# Shaping an antibody Fv against the corrinoid protein MtmC2

A lysine projects from a helix of monomethylamine corrinoid protein 2 (MtmC2) of Methanosarcina mazei, placing a positive charge beside a hydrophobic patch. Both chains of the starting antibody meet the target here.

Target sequence: MTNTEIFNKLTNAIVTQDIAGCAKLTQEALDAGISPLDIITKGLSPGMKIIGDKFEAAEIFLPQIMMSGKAMSSAMEILTPELEKTKVEGEEGTGLAITFVAEGDIHDIGHRLVTTMLGANGFDILDLGVDVLNETVIEEAAKRKGQKIILVGSALMTTSMLGQKDLMDRLREENLRDSVKCMFGGAPVSDKWIDEIGADATAENAAEAAKVALNVMK

Starting Fv: VH: QVQLVESGGGVVQPGRSLRLSCAASGFTFSSYVMHWVRQAPGKGLEWVAAITFHGNYKHSVDSVKGRFTISRDNSKNTLFLQMNSLRAEDTAVYYCARYYDYSSAFDVWGQGTTVTVSS VL: QSVLTQPPSVSAAPGQKVTISCSGSSSNIGKNNVYWYQQLPGTAPKLLIYDNNQRPSGIPDRFSGSKSGTSTTLGITGLQTGDEADYYCQSYDSSLTAWVFGGGTKLTVL

The two are predicted to dock like this:
């Protein structure tokens, strides 16, 4: 089976919500020597784009996009450890992305995809998960002062979004603001909000988040 | 403590309407996809409807499509099911259920509210 | 008829092992994960198993799940009288665009 055939099958597994098949094909692609990054960017991500476009066009509904998301998540559980093994030591160009969902937010549908897309675009990843205290973010940034760091935070609620202001204020108080770049996203987050709190950027979706983060980090 | 409490059930005639409520507490309600699941007397469980975090997307089982509407008010931590054109086959205990996206499971259930549709 | 097929009842003595089967199709169990719920008499369902074989916190390891092809099995060892309940398998069905349950299995502990 050629690499193109494997990529097409992975894409189709996402588009048809074939969770078990997607996990199996992901492992088969790894066993065939295909890089985790190629599996994501050439097989899995094109499927998510197709499903997102269909959902936006009302060709599919809520259950299908939820199950395609689960298929992607299942593949990422296999690929994430392998991505960590394939990092190029000494590569200095991109930096570390510290990803998190704001305190008070237990889940963001896009968080795992944002984290994956950042890793796929060359960032080292420290994924802090959901419901993350600002103090934890501050501690991790302080440990790594001097490294190229982007903080990537998500919020679904206005209350959690207000925590982004607190994080920015505390970064200034701890003399860490200039040590990191800060990108925030989520439904309530706007360009006006980013300017108000003095952060660096926002993005509307996972694909844009990776592009924006690369630009911010140069 | 995490809790879901349904209300609004009762006895109604066919063709009438009811509105069920589910009050959530002990967790961040707006962070979860919510569902209704029903159980007819002496029968098994049947999924009824789902709604996303902000209510922008909804889906329901074919047998209730066009008659039932799921909705939520996140400012009041409340899930709703508007049931119109009720039929005898809608007789059931109605549960609200929290859906944890990571596990894709119905991980918290209310105690249910009973709807009886009879002439 | 339920989309997922379970035996209507099973029974075993205290301390014994029982298995509860659940059969589906390629549009549900064949490509989607399986979940198990316990419903004690007069109560709401409670999650026992998620993602085929995972236990949520607080569920003892004498409850287990497995999946093969289009079928799944709930295993219960060290049966206790408190295990008398109805047990439901659940999955997602892509052809119906719906979450689907089995008909339920009544476990009697004799």
């Amino acid at each position: 089976m050629t690499n193109t055939e494997i990529f097409n099958k992975l894409t189709n597994a996402i588009v048809t919500q074939d969770i078990a098949g997607c996990a199996k094909l992901t492992q088969e692609a790894l066993d065939a020597g295909i890089s985790p990054l190629d599996i994501i960017t050439k097989g899995l991500s094109p499927g998510m784009k197709i499903i997102g476009d269909k959902f936006e066009a009302a060709e599919i509904f809520l259950p299908q996009i939820m199950m395609s998301g689960k298929a992607m998540s299942s593949a990422m559980e296999i690929l994430t450890p392998e991505l960590e093994k394939t990092k190029v030591e000494g590569e200095e160009g991109t930096g570390l992305a510290i990803t998190f969902v704001a305190e008070g937010d237990i889940h963001d549908i896009g968080h795992r995809l944002v984290t994956t897309m950042l890793g796929a675009n060359g960032f080292d990843i420290l994924d802090l998960g959901v419901d993350v205290l600002n103090e934890t973010v501050i501690e991790e940034a302080a440990k790594r002062k001097g490294q190229k760091i982007i903080l990537v935070g998500s919020a679904l609620m206005t209350t959690s979004m207000l925590g982004q202001k607190d994080l920015m204020d505390r970064l200034r108080e701890e003399n860490l603001r200039d040590s990191v770049k800060c990108m925030f996203g989520g439904a309530p987050v706007s360009d006006k909000w980013i300017d108000e709190i003095g952060a660096d950027a926002t993005a509307e979706n996972a694909a844009e988040a990776a592009k924006v983060a690369l630009n911010v980090m140069k | 403590q995490v809790q879901l409490v349904e209300s609004g059930g009762g006895v109604v005639q066919p063709g009438r309407s009811l509105r069920l409520s589910c009050a959530a507490s002990g967790f961040t309600f707006s962070s979860y996809v919510m569902h209704w699941v029903r159980q007819a007397p002496g029968k098994g469980l049947e999924w009824v409807a789902a709604i996303t975090f902000h209510g922008n997307y909804k889906h329901s089982v074919d047998s209730v499509k066009g008659r039932f509407t799921i909705s939520r008010d996140n400012s009041k931590n409340t899930l709703f099911l508007q049931m119109n054109s009720l039929r005898a086959e809608d007789t059931a205990v109605y549960y609200c259920a929290r859906y944890y996206d990571y596990s894709s499971a119905f991980d918290v259930w209310g105690q249910g509210t009973t709807v009886t549709v009879s002439s | 008829q339920s989309v997922l097929t379970q035996p209507p009842s099973v029974s075993a003595a205290p301390g014994q092992k029982v298995t509860i089967s659940c059969s589906g199709s390629s549009s549900n169990i064949g490509k989607n994960n399986v979940y198990w719920y316990q419903q004690l008499p007069g109560t709401a369902p409670k999650l026992l198993i998620y993602d085929n074989n995972q236990r949520p916190s607080g569920i003892p390891d004498r409850f287990s799940g497995s999946k093969s092809g289009t079928s799944t099995t709930l295993g219960i060892t060290g049966l206790q009288t408190g295990d008398e309940a109805d047990y439901y398998c659940q999955s997602y069905d892509s052809s119906l665009t719906a979450w689907v349950f089995g008909g339920g299995t009544k476990l009697t502990v004799l």

Every structure and outcome below comes from computation, with nothing measured in the laboratory. Antibody residues are marked VH or VL and numbered sequentially along each chain; unmarked residues belong to the target.

That lysine, Lys70, begins in a salt bridge with VL Asp51. Nearby, Leu62, Pro63, Met66 and Met67 lie against mostly aromatic antibody side chains. Each mutant is compared with the parent sequence, meaning the best design so far.

## The hydrophobic patch and its neighboring lysine

The mutant VH Ala50→Val/VH Ser104→Ala ranks higher than the starting Fv. VH Ala50 only grazes Leu62, whereas the branched valine rests against both Leu62 and Met66. VH residue 104 touches Lys70 with or without its hydroxyl. Fuller hydrophobic packing is a plausible reason, although neither swap is tested alone. Both enter the parent sequence.

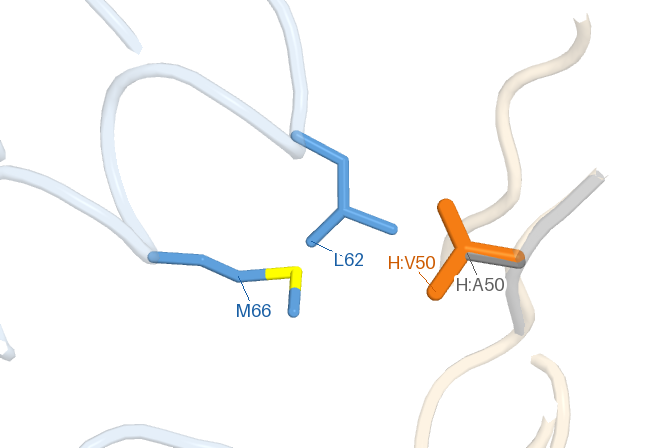
VH Ala50→Val beside Leu62 and Met66, with the old binder laid onto the new pose; old side chains are gray, new ones orange and target residues blue. In every panel, a dashed line is a polar contact in that particular model; a bond that most other predictions lack is treated as absent in the text.

VH Val50→Ala/VL Tyr92→Phe scores far below the parent sequence. It trims the valine touching Leu62 and Met66 and removes the hydroxyl from a ring lying against Pro63 and Met67. The mutant cannot be placed reliably on the target, and the cost cannot be divided between the swaps.

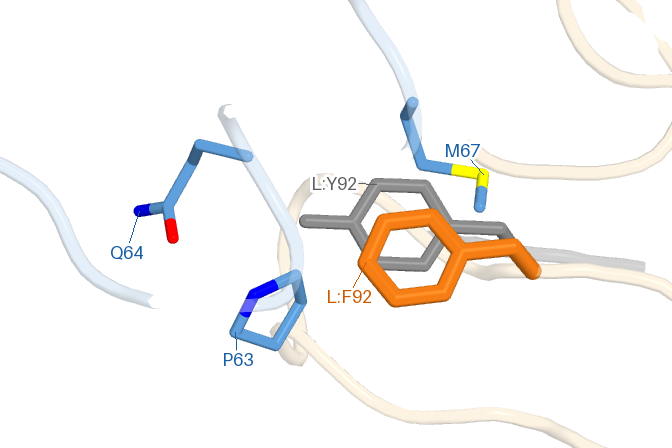
VL Tyr92→Phe with target Pro63, Gln64 and Met67.

With VH Thr52→Gly, the modelled interaction gets much weaker. Threonine leans on Leu62, and without it no dependable complex emerges. Glycine has no side chain and frees the backbone, so it may both sacrifice that contact and loosen CDR-H2.

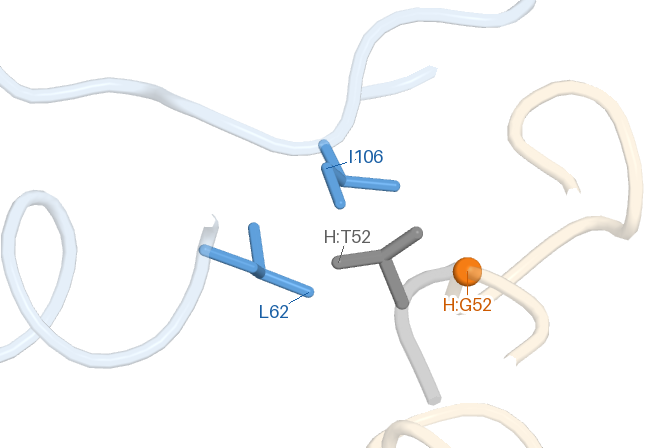
VH Thr52→Gly near target Leu62 and Ile106.

VH Thr52→Ala is predicted to be neutral. Alanine keeps the Leu62 contact and also touches Asp105, suggesting that a methyl group supplies what glycine lacks. Elsewhere, VH Tyr57 reaches Ile106 and VH Asp101 hydrogen-bonds to His107, while VH Ala104 leaves Lys70. The parent sequence keeps threonine.

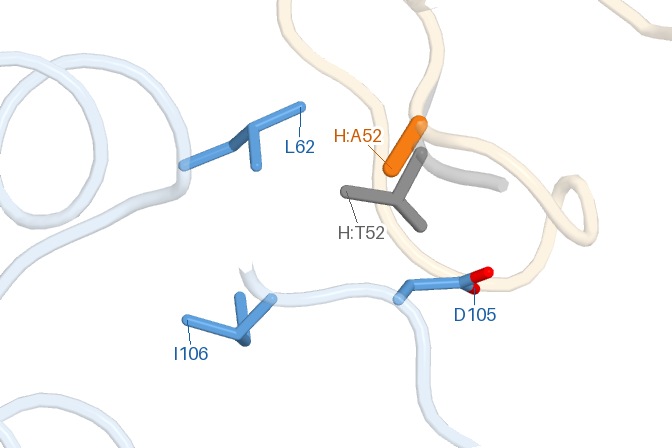
VH Thr52→Ala among target Leu62, Asp105 and Ile106.

Predicted affinity is far lower for VH Tyr99→Leu. The tyrosine lies against Met66, while the leucine mutant has no clear binding geometry. Methionine often pairs well with aromatic rings, so hydrophobicity alone may not replace the ring's reach and flat face.

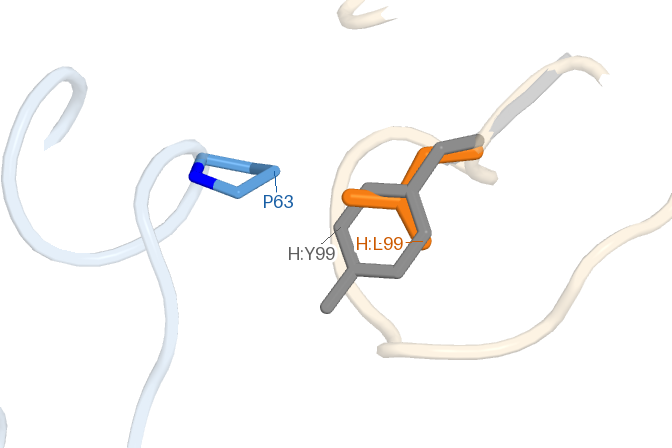
VH Tyr99→Leu near target Pro63, with the old binder superimposed on the new pose.

VH Val50→Ala/VL Asp51→Glu ranks far lower than the parent sequence. The valine covering Leu62 and Met66 shrinks again, and the acid paired with Lys70 grows by a methylene. A longer acid might fit the salt bridge poorly or approach the nearby negative Glu77, but the complex is too uncertain to tell, and either swap could be responsible.

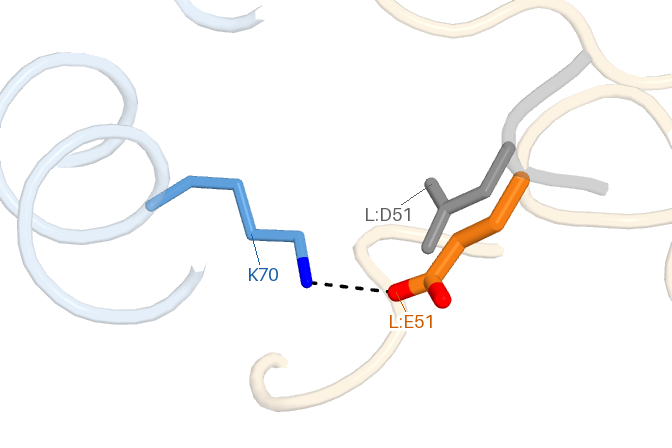
VL Asp51→Glu with target Lys70.

## Along the heavy-chain loops

VH Thr52→Ser is predicted to be beneficial and joins the parent sequence. Both residues touch Leu62, so the contacts do not explain the gain. Taken with glycine and alanine, the result suggests a position that needs a side chain and does best with a small, unbranched one bearing a hydroxyl.

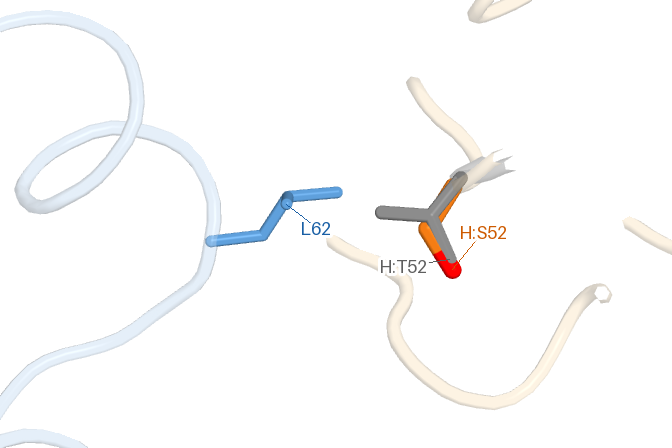
VH Thr52→Ser beside target Leu62, with the old binder laid onto the new pose.

The triple mutant VH Val50→Tyr/VH Tyr102→Leu/VL Gln54→Thr scores far below this updated parent sequence and yields no trustworthy placement. Tyrosine may be too bulky where valine meets Leu62 and Met66. VH Tyr102, which touches Arg112 and bonds to Lys70 through its backbone, also loses its ring. VL Gln54 has no consistent contact to lose, so the heavy-chain swaps are likelier causes, though unproven.

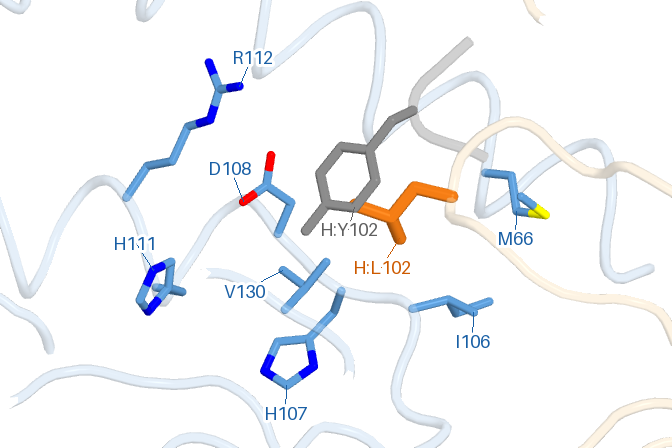
VH Tyr102→Leu amid target residues including Met66, His107, Asp108 and Arg112.

VH Val50→Ile/VH Phe53→Ser/VH His59→Tyr leaves predicted affinity about unchanged. Isoleucine retains the contacts with Leu62 and Met66, and tyrosine those with Phe61 and Pro63. Serine hydrogen-bonds to Asp131, where phenylalanine had no regular partner.

The antibody also shifts: VH His54 meets Glu103 and VH Asn56 bonds to the Gly104 backbone, but VH Tyr102 leaves Arg112 and VL Trp99 leaves Met66. Gains and losses may cancel, and the mutant is not carried forward.

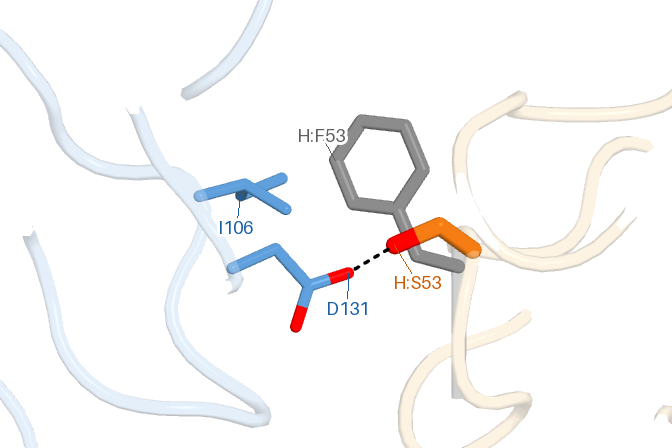
VH Phe53→Ser with target Ile106 and Asp131, the old binder overlaid on the new pose.

VH Ser103→Asp is predicted to be strongly deleterious. Serine only brushes Lys70, and although an acid might seem a natural partner for lysine, the mutant settles into no convincing complex. The carboxylate may be costly to shield from water, or may disturb a loop that already carries VH Asp101.

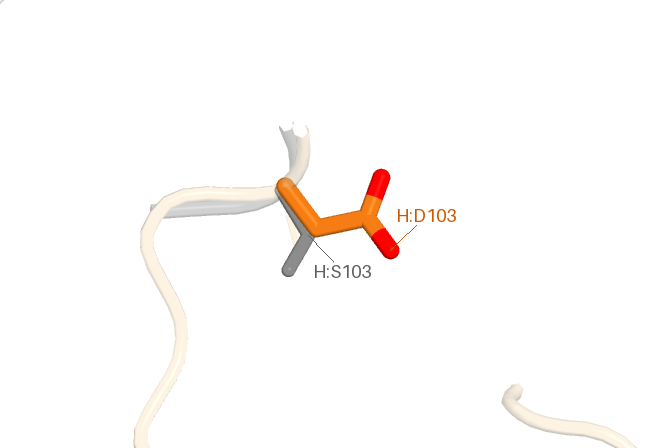
VH Ser103→Asp, with the old binder laid onto the new pose and no target residue near enough to draw.

## The light-chain contacts and the rim of the site

The modelled interaction gets stronger with VH His59→Tyr/VL Asn33→Trp/VL Gln54→Lys. VL Asn33 scarcely reaches Ile19 and Lys70, whereas tryptophan spreads over Ile19, Ala20, Ala23 and Ser74 and hydrogen-bonds to Ser74. Small helical side chains like these alanines and serine can leave room for a broad ring.

VL Lys54 turns a position without a lasting contact into a salt bridge with Glu77, perhaps also offsetting that residue's closeness to VL Asp51. VH Tyr59 touches Phe61 and Pro63, as histidine did. The new contacts point toward the light chain, but no swap is isolated. All three pass into the parent sequence.

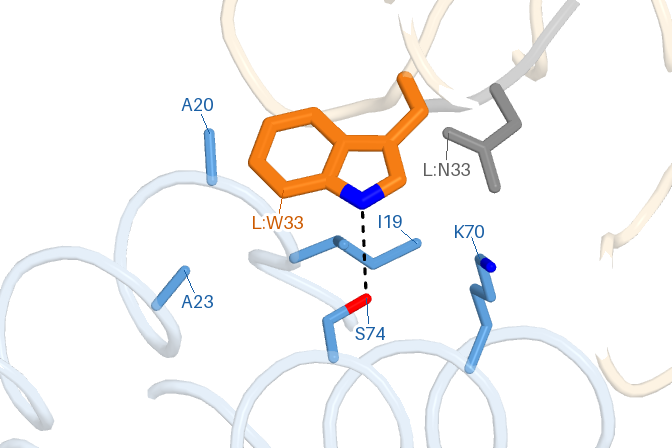
VL Asn33→Trp with target Ile19, Ala20, Ala23, Lys70 and Ser74.

VL Lys31→Phe/VL Tyr35→Asp ranks lower and is set aside. Phenylalanine preserves the Asp18 contact and the backbone bonds to Ile19 and Ala20, but loses lysine's hydrogen bond to the Thr16 backbone. VL Tyr35 skims Lys70, while aspartate finds no stable partner.

VL Trp33 now touches Met67, giving up Ala20, Ala23 and its bond to Ser74. These losses appear to outweigh new bonds from VH Ser52 and VH Phe53 to the Asp105 backbone, a reminder to inspect the neighbors of any swap.

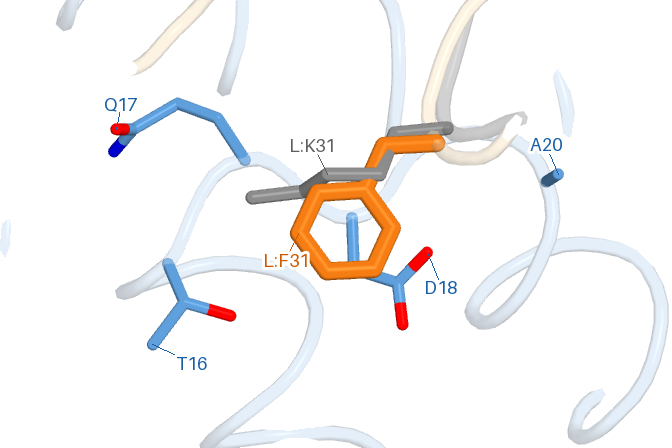
VL Lys31→Phe near target Thr16, Gln17, Asp18 and Ala20.

VH Tyr102→Glu scores about level with the parent sequence and is not adopted. The backbone bond to Lys70 survives, and a salt bridge to Arg112 replaces the ring's packing, apparently an even trade. Further away, VH Phe53 and VH His54 gain contacts around Val130 and Asp131, while VH Ser30 loses its bond to Asp131, and VH Ser52 and VH Phe53 lose theirs to Asp105.

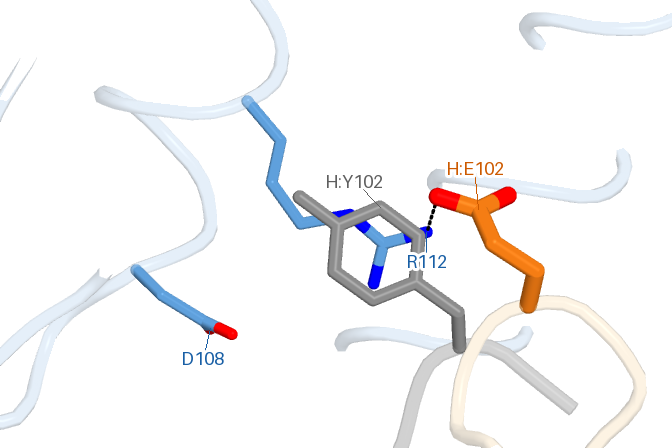
VH Tyr102→Glu with target Asp108 and Arg112.

For VH Tyr59→His/VL Lys31→Met/VL Trp33→Asn, predicted affinity is much lower. The mutant gives up the tryptophan covering Ile19 and Ser74, the amine that bonds to Thr16, and the tyrosine against Phe61 and Pro63. The light-chain losses plausibly compound each other, but there is no reliable structure to confirm this.

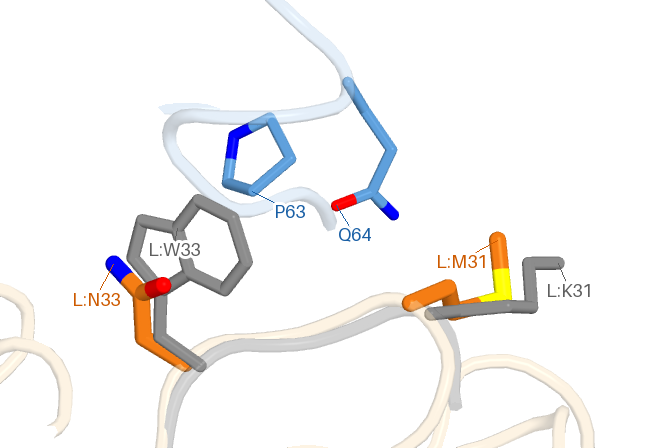
VL Lys31→Met/VL Trp33→Asn with target Pro63 and Gln64, the old binder overlaid on the new pose.

## The interface as a whole

The best design carries VH Ala50→Val/VH Thr52→Ser/VH His59→Tyr/VH Ser104→Ala/VL Asn33→Trp/VL Gln54→Lys. It ranks far higher than the starting Fv, and its interface is predicted with moderate confidence.

Final Fv: VH: QVQLVESGGGVVQPGRSLRLSCAASGFTFSSYVMHWVRQAPGKGLEWVAVISFHGNYKYSVDSVKGRFTISRDNSKNTLFLQMNSLRAEDTAVYYCARYYDYSAAFDVWGQGTTVTVSS VL: QSVLTQPPSVSAAPGQKVTISCSGSSSNIGKNWVYWYQQLPGTAPKLLIYDNNKRPSGIPDRFSGSKSGTSTTLGITGLQTGDEADYYCQSYDSSLTAWVFGGGTKLTVL

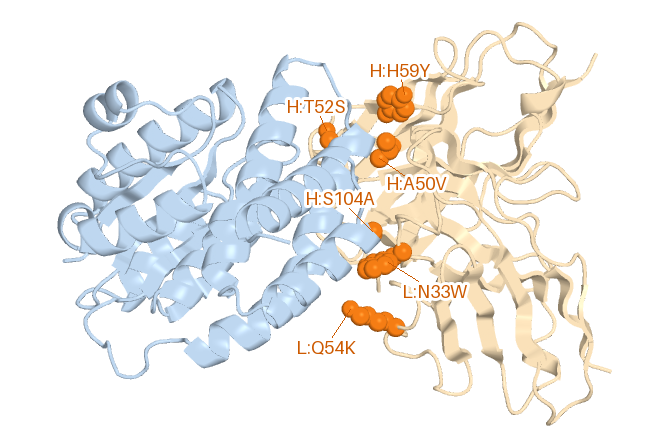
The whole final complex, with the target pale blue, the binder pale orange and side chains that differ from the start as orange spheres.

The predictions favor a close hydrophobic cover over Leu62, Pro63, Met66 and Met67: a medium, branched side chain at VH 50, along with the rings of VH Tyr99, VL Tyr92 and VL Trp99. VH Tyr57 and VH Tyr59 extend that cover to Phe55 and Phe61. Serine is preferred at VH 52, within a loop that hydrogen-bonds to Asp105 in the final model.

Around this core, the favored design pairs VL Asp51 with Lys70 and VL Lys54 with Glu77, lays VL Trp33 across Ile19 and Ser74, and keeps VL Lys31 for the Thr16 backbone. VH 102 can meet Arg112 with either tyrosine or glutamate.

The clearest swaps to avoid are glycine at VH 52, leucine at VH 99 and aspartate at VH 103, each predicted to be very costly alone. Alanine or tyrosine at VH 50 and replacements of VL Lys31 also look unfavorable, although that evidence comes only from combined swaps.